Stepwise mutation of a two-helix minibinder against a Bacteroidota acyltransferase

The target is an acyltransferase from Bacteroidota, and the binder is a minibinder of 64 residues.

Target sequence: MSNLSLKPGTSIRKFVDFFHFFYLSFANHVVSRIPSYFIRKVFYKYFYRMKIGKNTHLQMGIRVYAPWKIKIGSYCSIGHDCLLDGRRGISIGNNVDLAGHVQIFTLGHNLDDPGYKSEGSPVKIEDHASLFTGASILPGRTIAEGSVAALASVVTKDTEPWTIYAGNPAKKIRKRKIDHLTYLHNYRRFFH

Starting binder sequence: SNLTPEERREVEEELIRAAIRFGKIPARLERLVEEGEPDEEIARALAETLEAFAETMSLLARLQ

Modelled complex:
Amino acid sequence: MSNLSLKPGTSIRKFVDFFHFFYLSFANHVVSRIPSYFIRKVFYKYFYRMKIGKNTHLQMGIRVYAPWKIKIGSYCSIGHDCLLDGRRGISIGNNVDLAGHVQIFTLGHNLDDPGYKSEGSPVKIEDHASLFTGASILPGRTIAEGSVAALASVVTKDTEPWTIYAGNPAKKIRKRKIDHLTYLHNYRRFFH
Amino acid sequence: SNLTPEERREVEEELIRAAIRFGKIPARLERLVEEGEPDEEIARALAETLEAFAETMSLLARLQ
Repeated sequence: MSNLSLKPGTSIRKFVDFFHFFYLSFANHVVSRIPSYFIRKVFYKYFYRMKIGKNTHLQMGIRVYAPWKIKIGSYCSIGHDCLLDGRRGISIGNNVDLAGHVQIFTLGHNLDDPGYKSEGSPVKIEDHASLFTGASILPGRTIAEGSVAALASVVTKDTEPWTIYAGNPAKKIRKRKIDHLTYLHNYRRFFH
Repeated sequence: SNLTPEERREVEEELIRAAIRFGKIPARLERLVEEGEPDEEIARALAETLEAFAETMSLLARLQ
């Protein structure tokens, strides 16, 4: 590695590759540590072209992959230290709450392929869903409107609307006693 | 911070414009490489990248 930087005639194309590595690394090691919601949002939204709706706030420590394939709607709260692996696409609707340490995966491996082939599918999180601290979502899952993934759960199948899931693998616990919310997540009031 | 509220708003607006300009470069660099453009054009785009990055960092520093 160090020898490539010392050789005369290192092609500009190798430097472009280094730039792309640096560009992503900067998001995860510098931008995520900036203690300003506004500045982090400017970088994620414009510097990294992540689609982020109004009144959506991302806390510190978030790790992103392929942020240009991530879309987050309005009035969302993305908790500290979440992992958003957008390499196969993440779509988050409106008024969604991700607590701290939530992990969204869009890539995995086919364990029945002797070549251990990488496979992946997008994750979709619909409006009003809530993912509690430490919940994990496997590739290709839809988290239905208003559904809840409990603390530390691992969601391995699509969820039903307005239904609570818990455990690893997550199982349906019960339907919620409501089918709408009367509030929007709006952290402007908490942090201004 | 040393900025008045109005000065801060102005720097924040400049930061947004710089971030937008920078965000266009990675896709353009990929396109130039994939289309086989001359090394001189790729190098020029990288120089623009460094300039836009430096501008963005300078604006960020004023907000801290």

Every structure and every binding outcome described here was computed; none was measured in a laboratory.

We began by changing the binder with Ile16Lys, and what followed for predicted binding was no net effect. Residue 16 is in the binder's first helix, where the isoleucine packed against the target's Phe38, Val42 and Tyr46. The lysine kept only Tyr46, while neighboring Leu15 shifted from Val42 to Ile39 and Phe43. Lysine's long carbon chain can still lie against an aromatic ring, which may be why so little was lost. The working design stayed as it was.

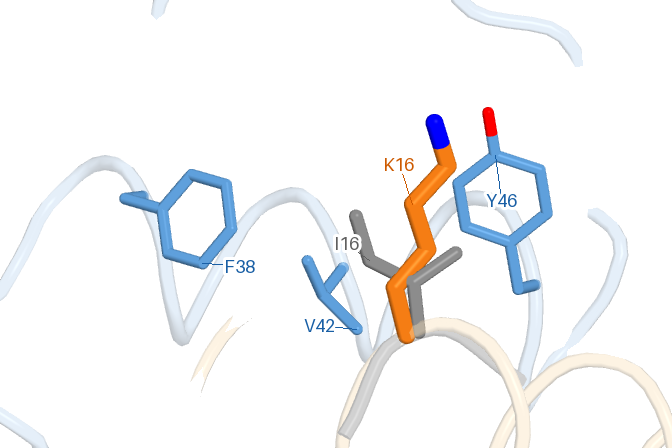
Close-up of Ile16Lys, with the old side chain in gray, the new one in orange and the target's Phe38, Val42 and Tyr46 in blue. Each close-up shows one of several predicted models, with close polar atoms joined by dashes; the description keeps to bonds found in a majority of the models.

The next step had the binder take on two mutations, Glu37Ala and Leu60Trp, and the predicted result was an improvement in binding. Residue 37, in the loop between the helices, made only a glancing contact with the target's Arg13 before and after. Residue 60, in the second helix, already met Ile34, Ile39 and Phe43, and the tryptophan added Val30. The larger aromatic surface probably suited this greasy patch, although the two mutations were never separated. A backbone hydrogen bond from the binder's Gly23 to the target's Arg49 disappeared. Both mutations were carried forward.

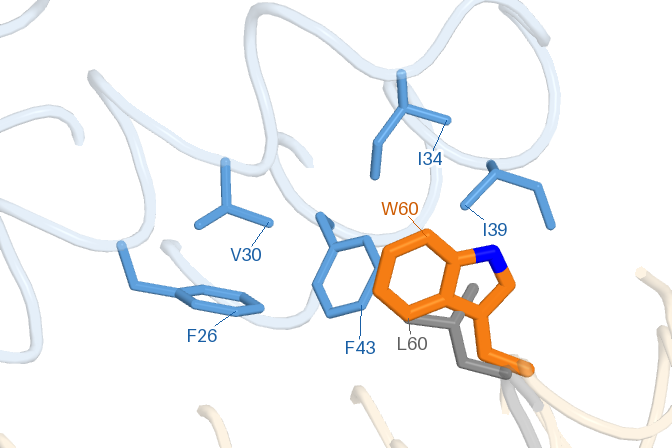
Close-up of Leu60Trp, with the target's Phe26, Val30, Ile34, Ile39 and Phe43.

Then came Leu15Ala with Ile42Leu, which basically pushed predicted binding sharply downward. Leu15, in the first helix, had packed on the target's Val42, and Ile42, in the second, on Ile12. With both changed, the model could no longer place the binder reliably, so there are no new contacts to interpret. Alanine does give up much of leucine's greasy bulk, but the pair can't tell us which mutation did the damage. The working design kept Leu15 and Ile42.

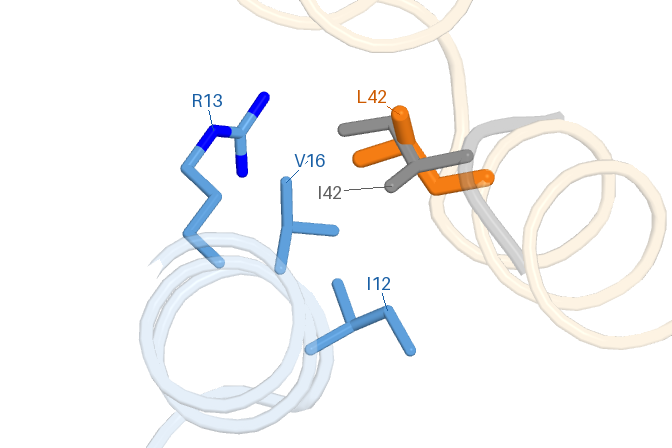
Close-up of Ile42Leu, with the target's Ile12, Arg13 and Val16.

As for Leu15Gly, tried alone, the binder ended up binding much worse, by prediction. Here the position is isolated. Glycine has no side chain, and residue 15 lost its steady contact with the target's Val42. The Gly23 backbone hydrogen bond to Arg49 came back, yet that didn't compensate. The likely reason is simply the missing greasy bulk. Leu15 was retained.

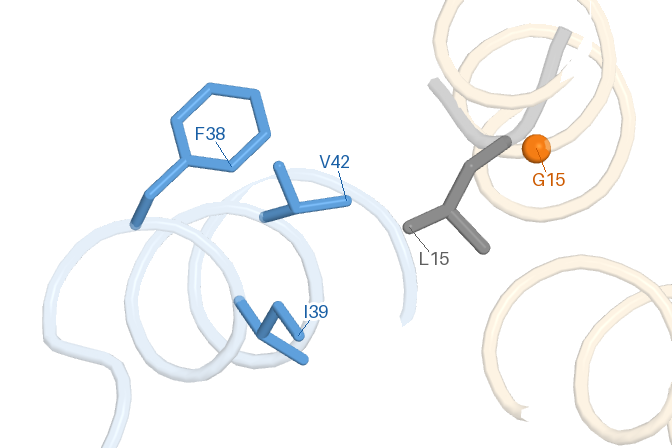
Close-up of Leu15Gly, with the target's Phe38, Ile39 and Val42.

The binder was next changed by Leu15Ile and Phe22Val, and what followed was a severe predicted impairment. Isoleucine at 15 made only marginal contact with the target's Ile39 and Val42. At 22, also in the first helix, phenylalanine had touched Phe19, Tyr23 and Phe47; valine kept only Phe47. Losing an aromatic ring among aromatic neighbors is a plausible part of the cost, but the two mutations share the blame here. Neither was kept.

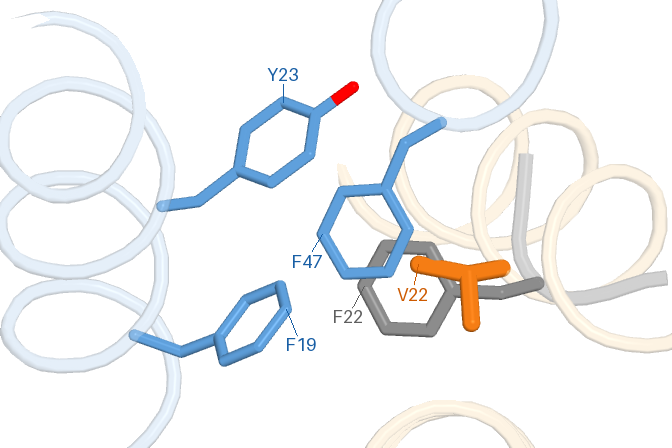
Close-up of Phe22Val, with the target's Phe19, Tyr23 and Phe47.

With Thr49Ser taken on by the binder, the computed result was an improvement in binding. Residue 49 is in the second helix, and serine packed on the target's Phe19 just as threonine had. Elsewhere, Gly23 regained its backbone hydrogen bond to Arg49, while Ala19 lost Tyr46. That same hydrogen bond had also appeared in designs that fared badly, so the contacts don't really explain this gain. Ser49 joined the working design.

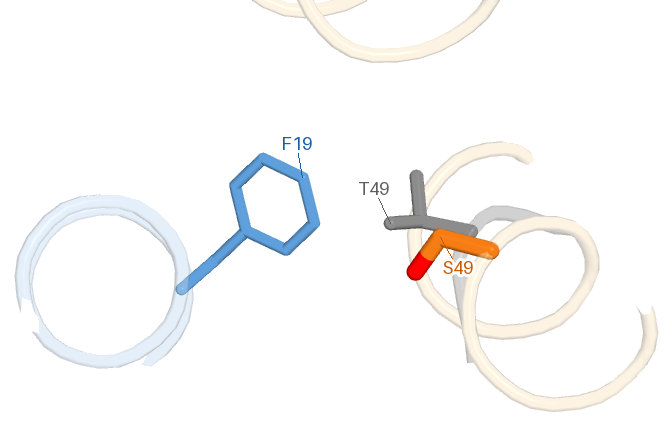
Close-up of Thr49Ser, with the target's Phe19.

Back at residue 15, Leu15Phe basically pushed predicted binding nowhere. The phenylalanine still packed on the target's Val42 and added Ile39 and Phe43. More contact did not mean a better prediction; perhaps leucine already supplied enough greasy surface. The working design kept its leucine.

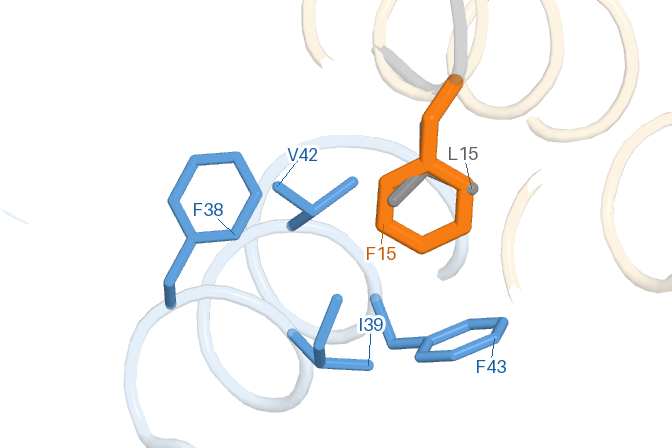
Close-up of Leu15Phe, with the target's Phe38, Ile39, Val42 and Phe43.

As for Thr56Val, the binder ended up with about the same predicted binding as before. Residue 56, in the second helix, sat against the target's Phe43 and Phe47, and valine touched the same two rings. The side chains are similar in size, so trading a hydroxyl for a methyl seems to have mattered little. Thr56 stayed.

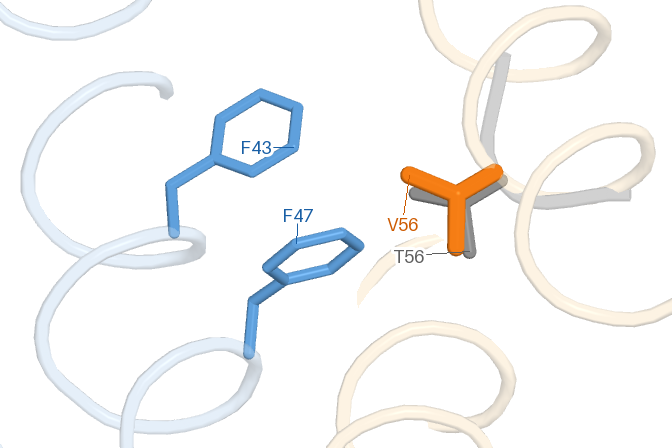
Close-up of Thr56Val, with the target's Phe43 and Phe47.

The binder was then changed by Phe22Leu alone, and the consequence was a large predicted impairment. Leucine held on to the target's Phe47 but lost Phe19 and Tyr23. The second helix suffered too: Leu46 lost Phe19, while Phe53 and Thr56 both lost Phe47. Leucine is greasy but not aromatic, which suggests that grease alone isn't enough here. Phe22 remained.

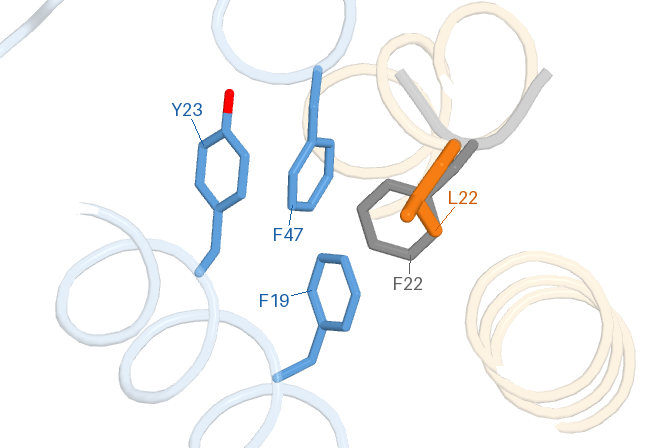
Close-up of Phe22Leu, with the target's Phe19, Tyr23 and Phe47.

Next door, the binder took on Gly23Glu, and the model's verdict was a heavy loss of binding. The glycine had offered its backbone to the target's Arg49 through a hydrogen bond. The glutamate packed on Tyr46 instead, and the hydrogen bond was gone. Around it, Glu12 lost Phe38 and Ile16 lost Tyr46. A negative charge near an arginine might sound attractive, but the bulk added at this tight spot probably cost more. The working design kept Gly23.

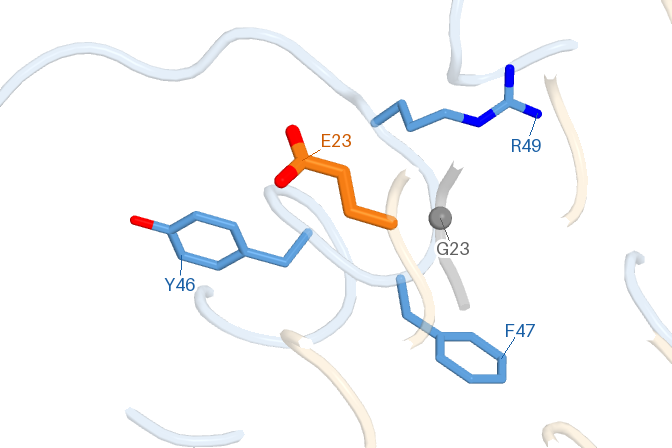
Close-up of Gly23Glu, with the target's Tyr46, Phe47 and Arg49.

Returning to residue 16, Ile16Val basically moved predicted binding neither up nor down. In the working design of that moment, isoleucine touched the target's Val42 and Tyr46; the slightly shorter valine kept only Tyr46. Trp60 also lost Val30. Lysine had been tolerated here as well, so this position seems undemanding. Ile16 stayed.

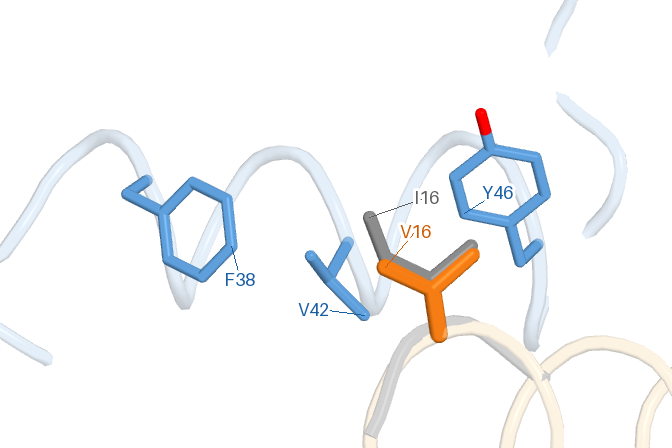
Close-up of Ile16Val, with the target's Phe38, Val42 and Tyr46.

As for Glu12Gln, the binder ended up about as well off as before, by prediction. Residue 12, in the first helix, packed on the target's Phe38 with either side chain. The two are nearly the same size, so the negative charge apparently contributed little. A few contacts shifted elsewhere, without visible consequence. Glu12 was kept.

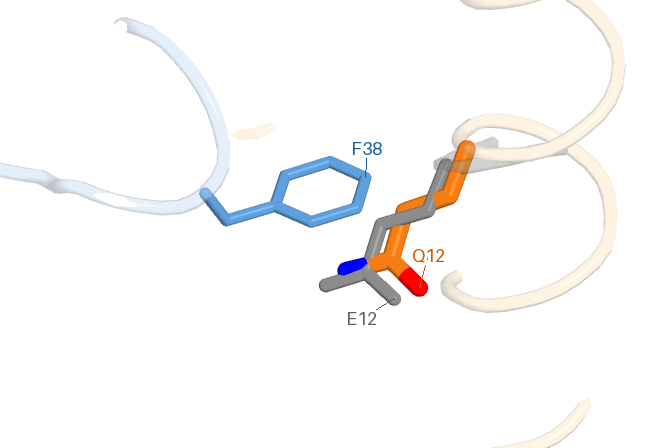
Close-up of Glu12Gln, with the target's Phe38.

The binder was changed by Ala19Ser, and what followed was no net predicted effect. Alanine, in the first helix, had only grazed the target's Val42, Tyr46 and Phe47, whereas serine settled more firmly on Tyr46 and Phe47. Serine is still small, and its added hydroxyl gained no recorded hydrogen bond with the target. Ala19 stayed.

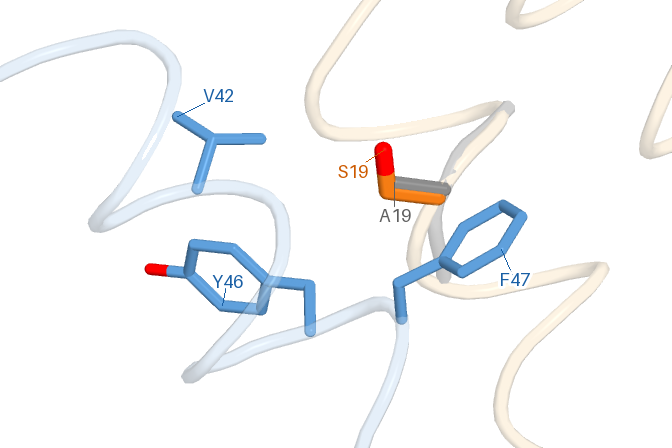
Close-up of Ala19Ser, with the target's Val42, Tyr46 and Phe47.

When the binder took on Phe22Thr, the predicted result was a loss of binding, plain but less severe than with leucine. Threonine, like leucine, kept the target's Phe47 and lost Phe19 and Tyr23. Ile25 picked up Phe19, and Ala19 gained Tyr46 and Phe47, but not enough to make up the difference. Once more, the absent aromatic ring is the likeliest explanation. Phe22 held its place.

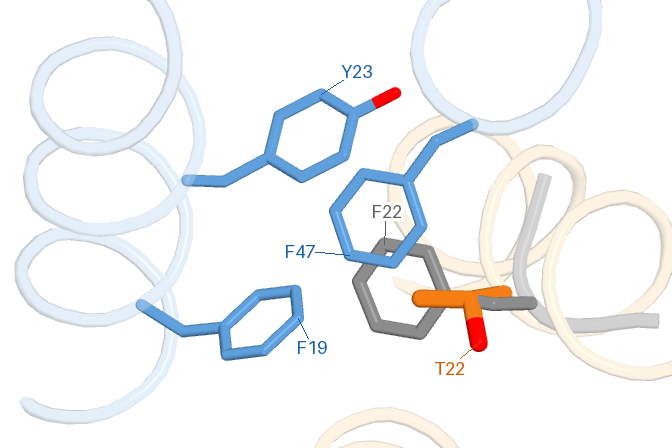
Close-up of Phe22Thr, with the target's Phe19, Tyr23 and Phe47.

The following step, Pro26Lys, basically pushed predicted binding upward. Residue 26 is in the first helix, and the lysine still packed on the target's Phe19 and Tyr23, as proline had. It also formed a hydrogen bond to His20. Nearby, Glu30 made a salt bridge with Arg49 and Ala27 packed on that same arginine, while Leu29 lost Phe19. A side chain that is both long and polar probably suits this mixed spot. Lys26 was carried forward.

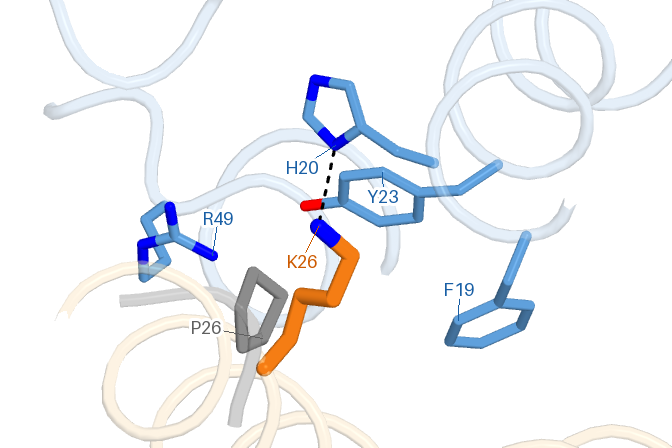
Close-up of Pro26Lys, with the target's Phe19, His20, Tyr23 and Arg49.

Leu15Phe was then tried again, now alongside Lys26. As for this mutation, the binder ended up with predicted binding about as good as before. Phenylalanine again reached the target's Ile39, Val42 and Phe43, and Asp39 gained a contact with Gly9. The wider contact brought no predicted benefit in either background, so Leu15 stayed.

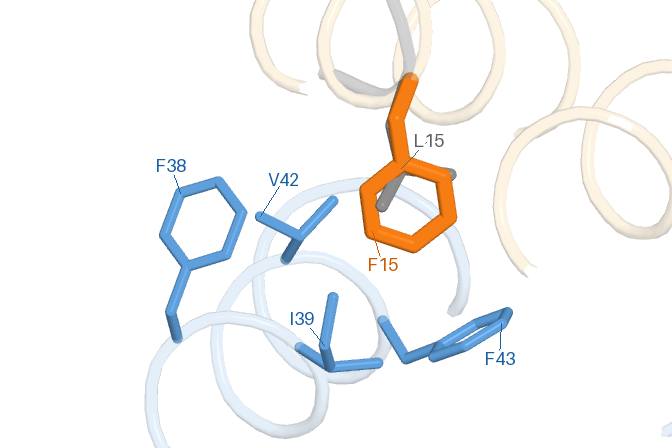
Close-up of Leu15Phe, with the target's Phe38, Ile39, Val42 and Phe43.

The best design overall is therefore the one carrying Pro26Lys, Glu37Ala, Thr49Ser and Leu60Trp, predicted to bind far better than the start.

Final binder sequence: SNLTPEERREVEEELIRAAIRFGKIKARLERLVEEGAPDEEIARALAESLEAFAETMSLWARLQ

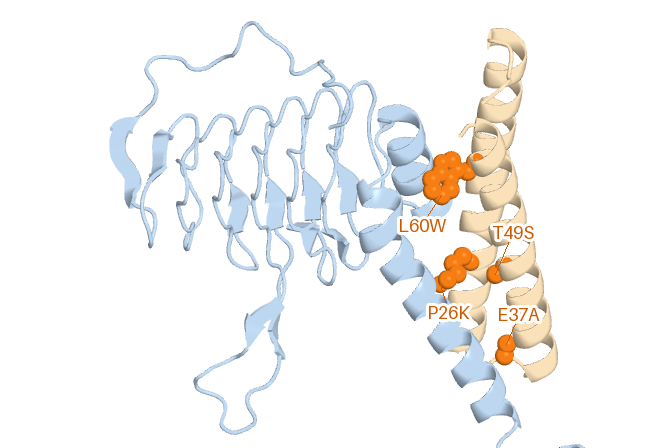
The whole final complex, with the target in pale blue, the binder in pale orange and the side chains that differ from the start as orange spheres.

So what does this target want from a binder? The predictions favor two helices that lay greasy side chains over its many phenylalanines and tyrosines. Position 22 should stay phenylalanine: leucine and threonine each lost ground alone. Position 15 needs real greasy bulk. Leucine and phenylalanine served equally well and glycine failed, while alanine and isoleucine failed only in company with other mutations. Position 23 is best left as glycine, since glutamate was costly. Tryptophan at 60 looks favorable, though it arrived together with Glu37Ala. Serine at 49 is favored for reasons the contacts leave open. At 26, lysine can pair greasy contact with a hydrogen bond to His20, and Glu30 can meet the charge of Arg49. Positions 12, 16, 19 and 56 tolerated the changes tried, so they offer freedom rather than obvious gains. Above all, avoid stripping the bulk from 15, removing the ring at 22 or crowding 23.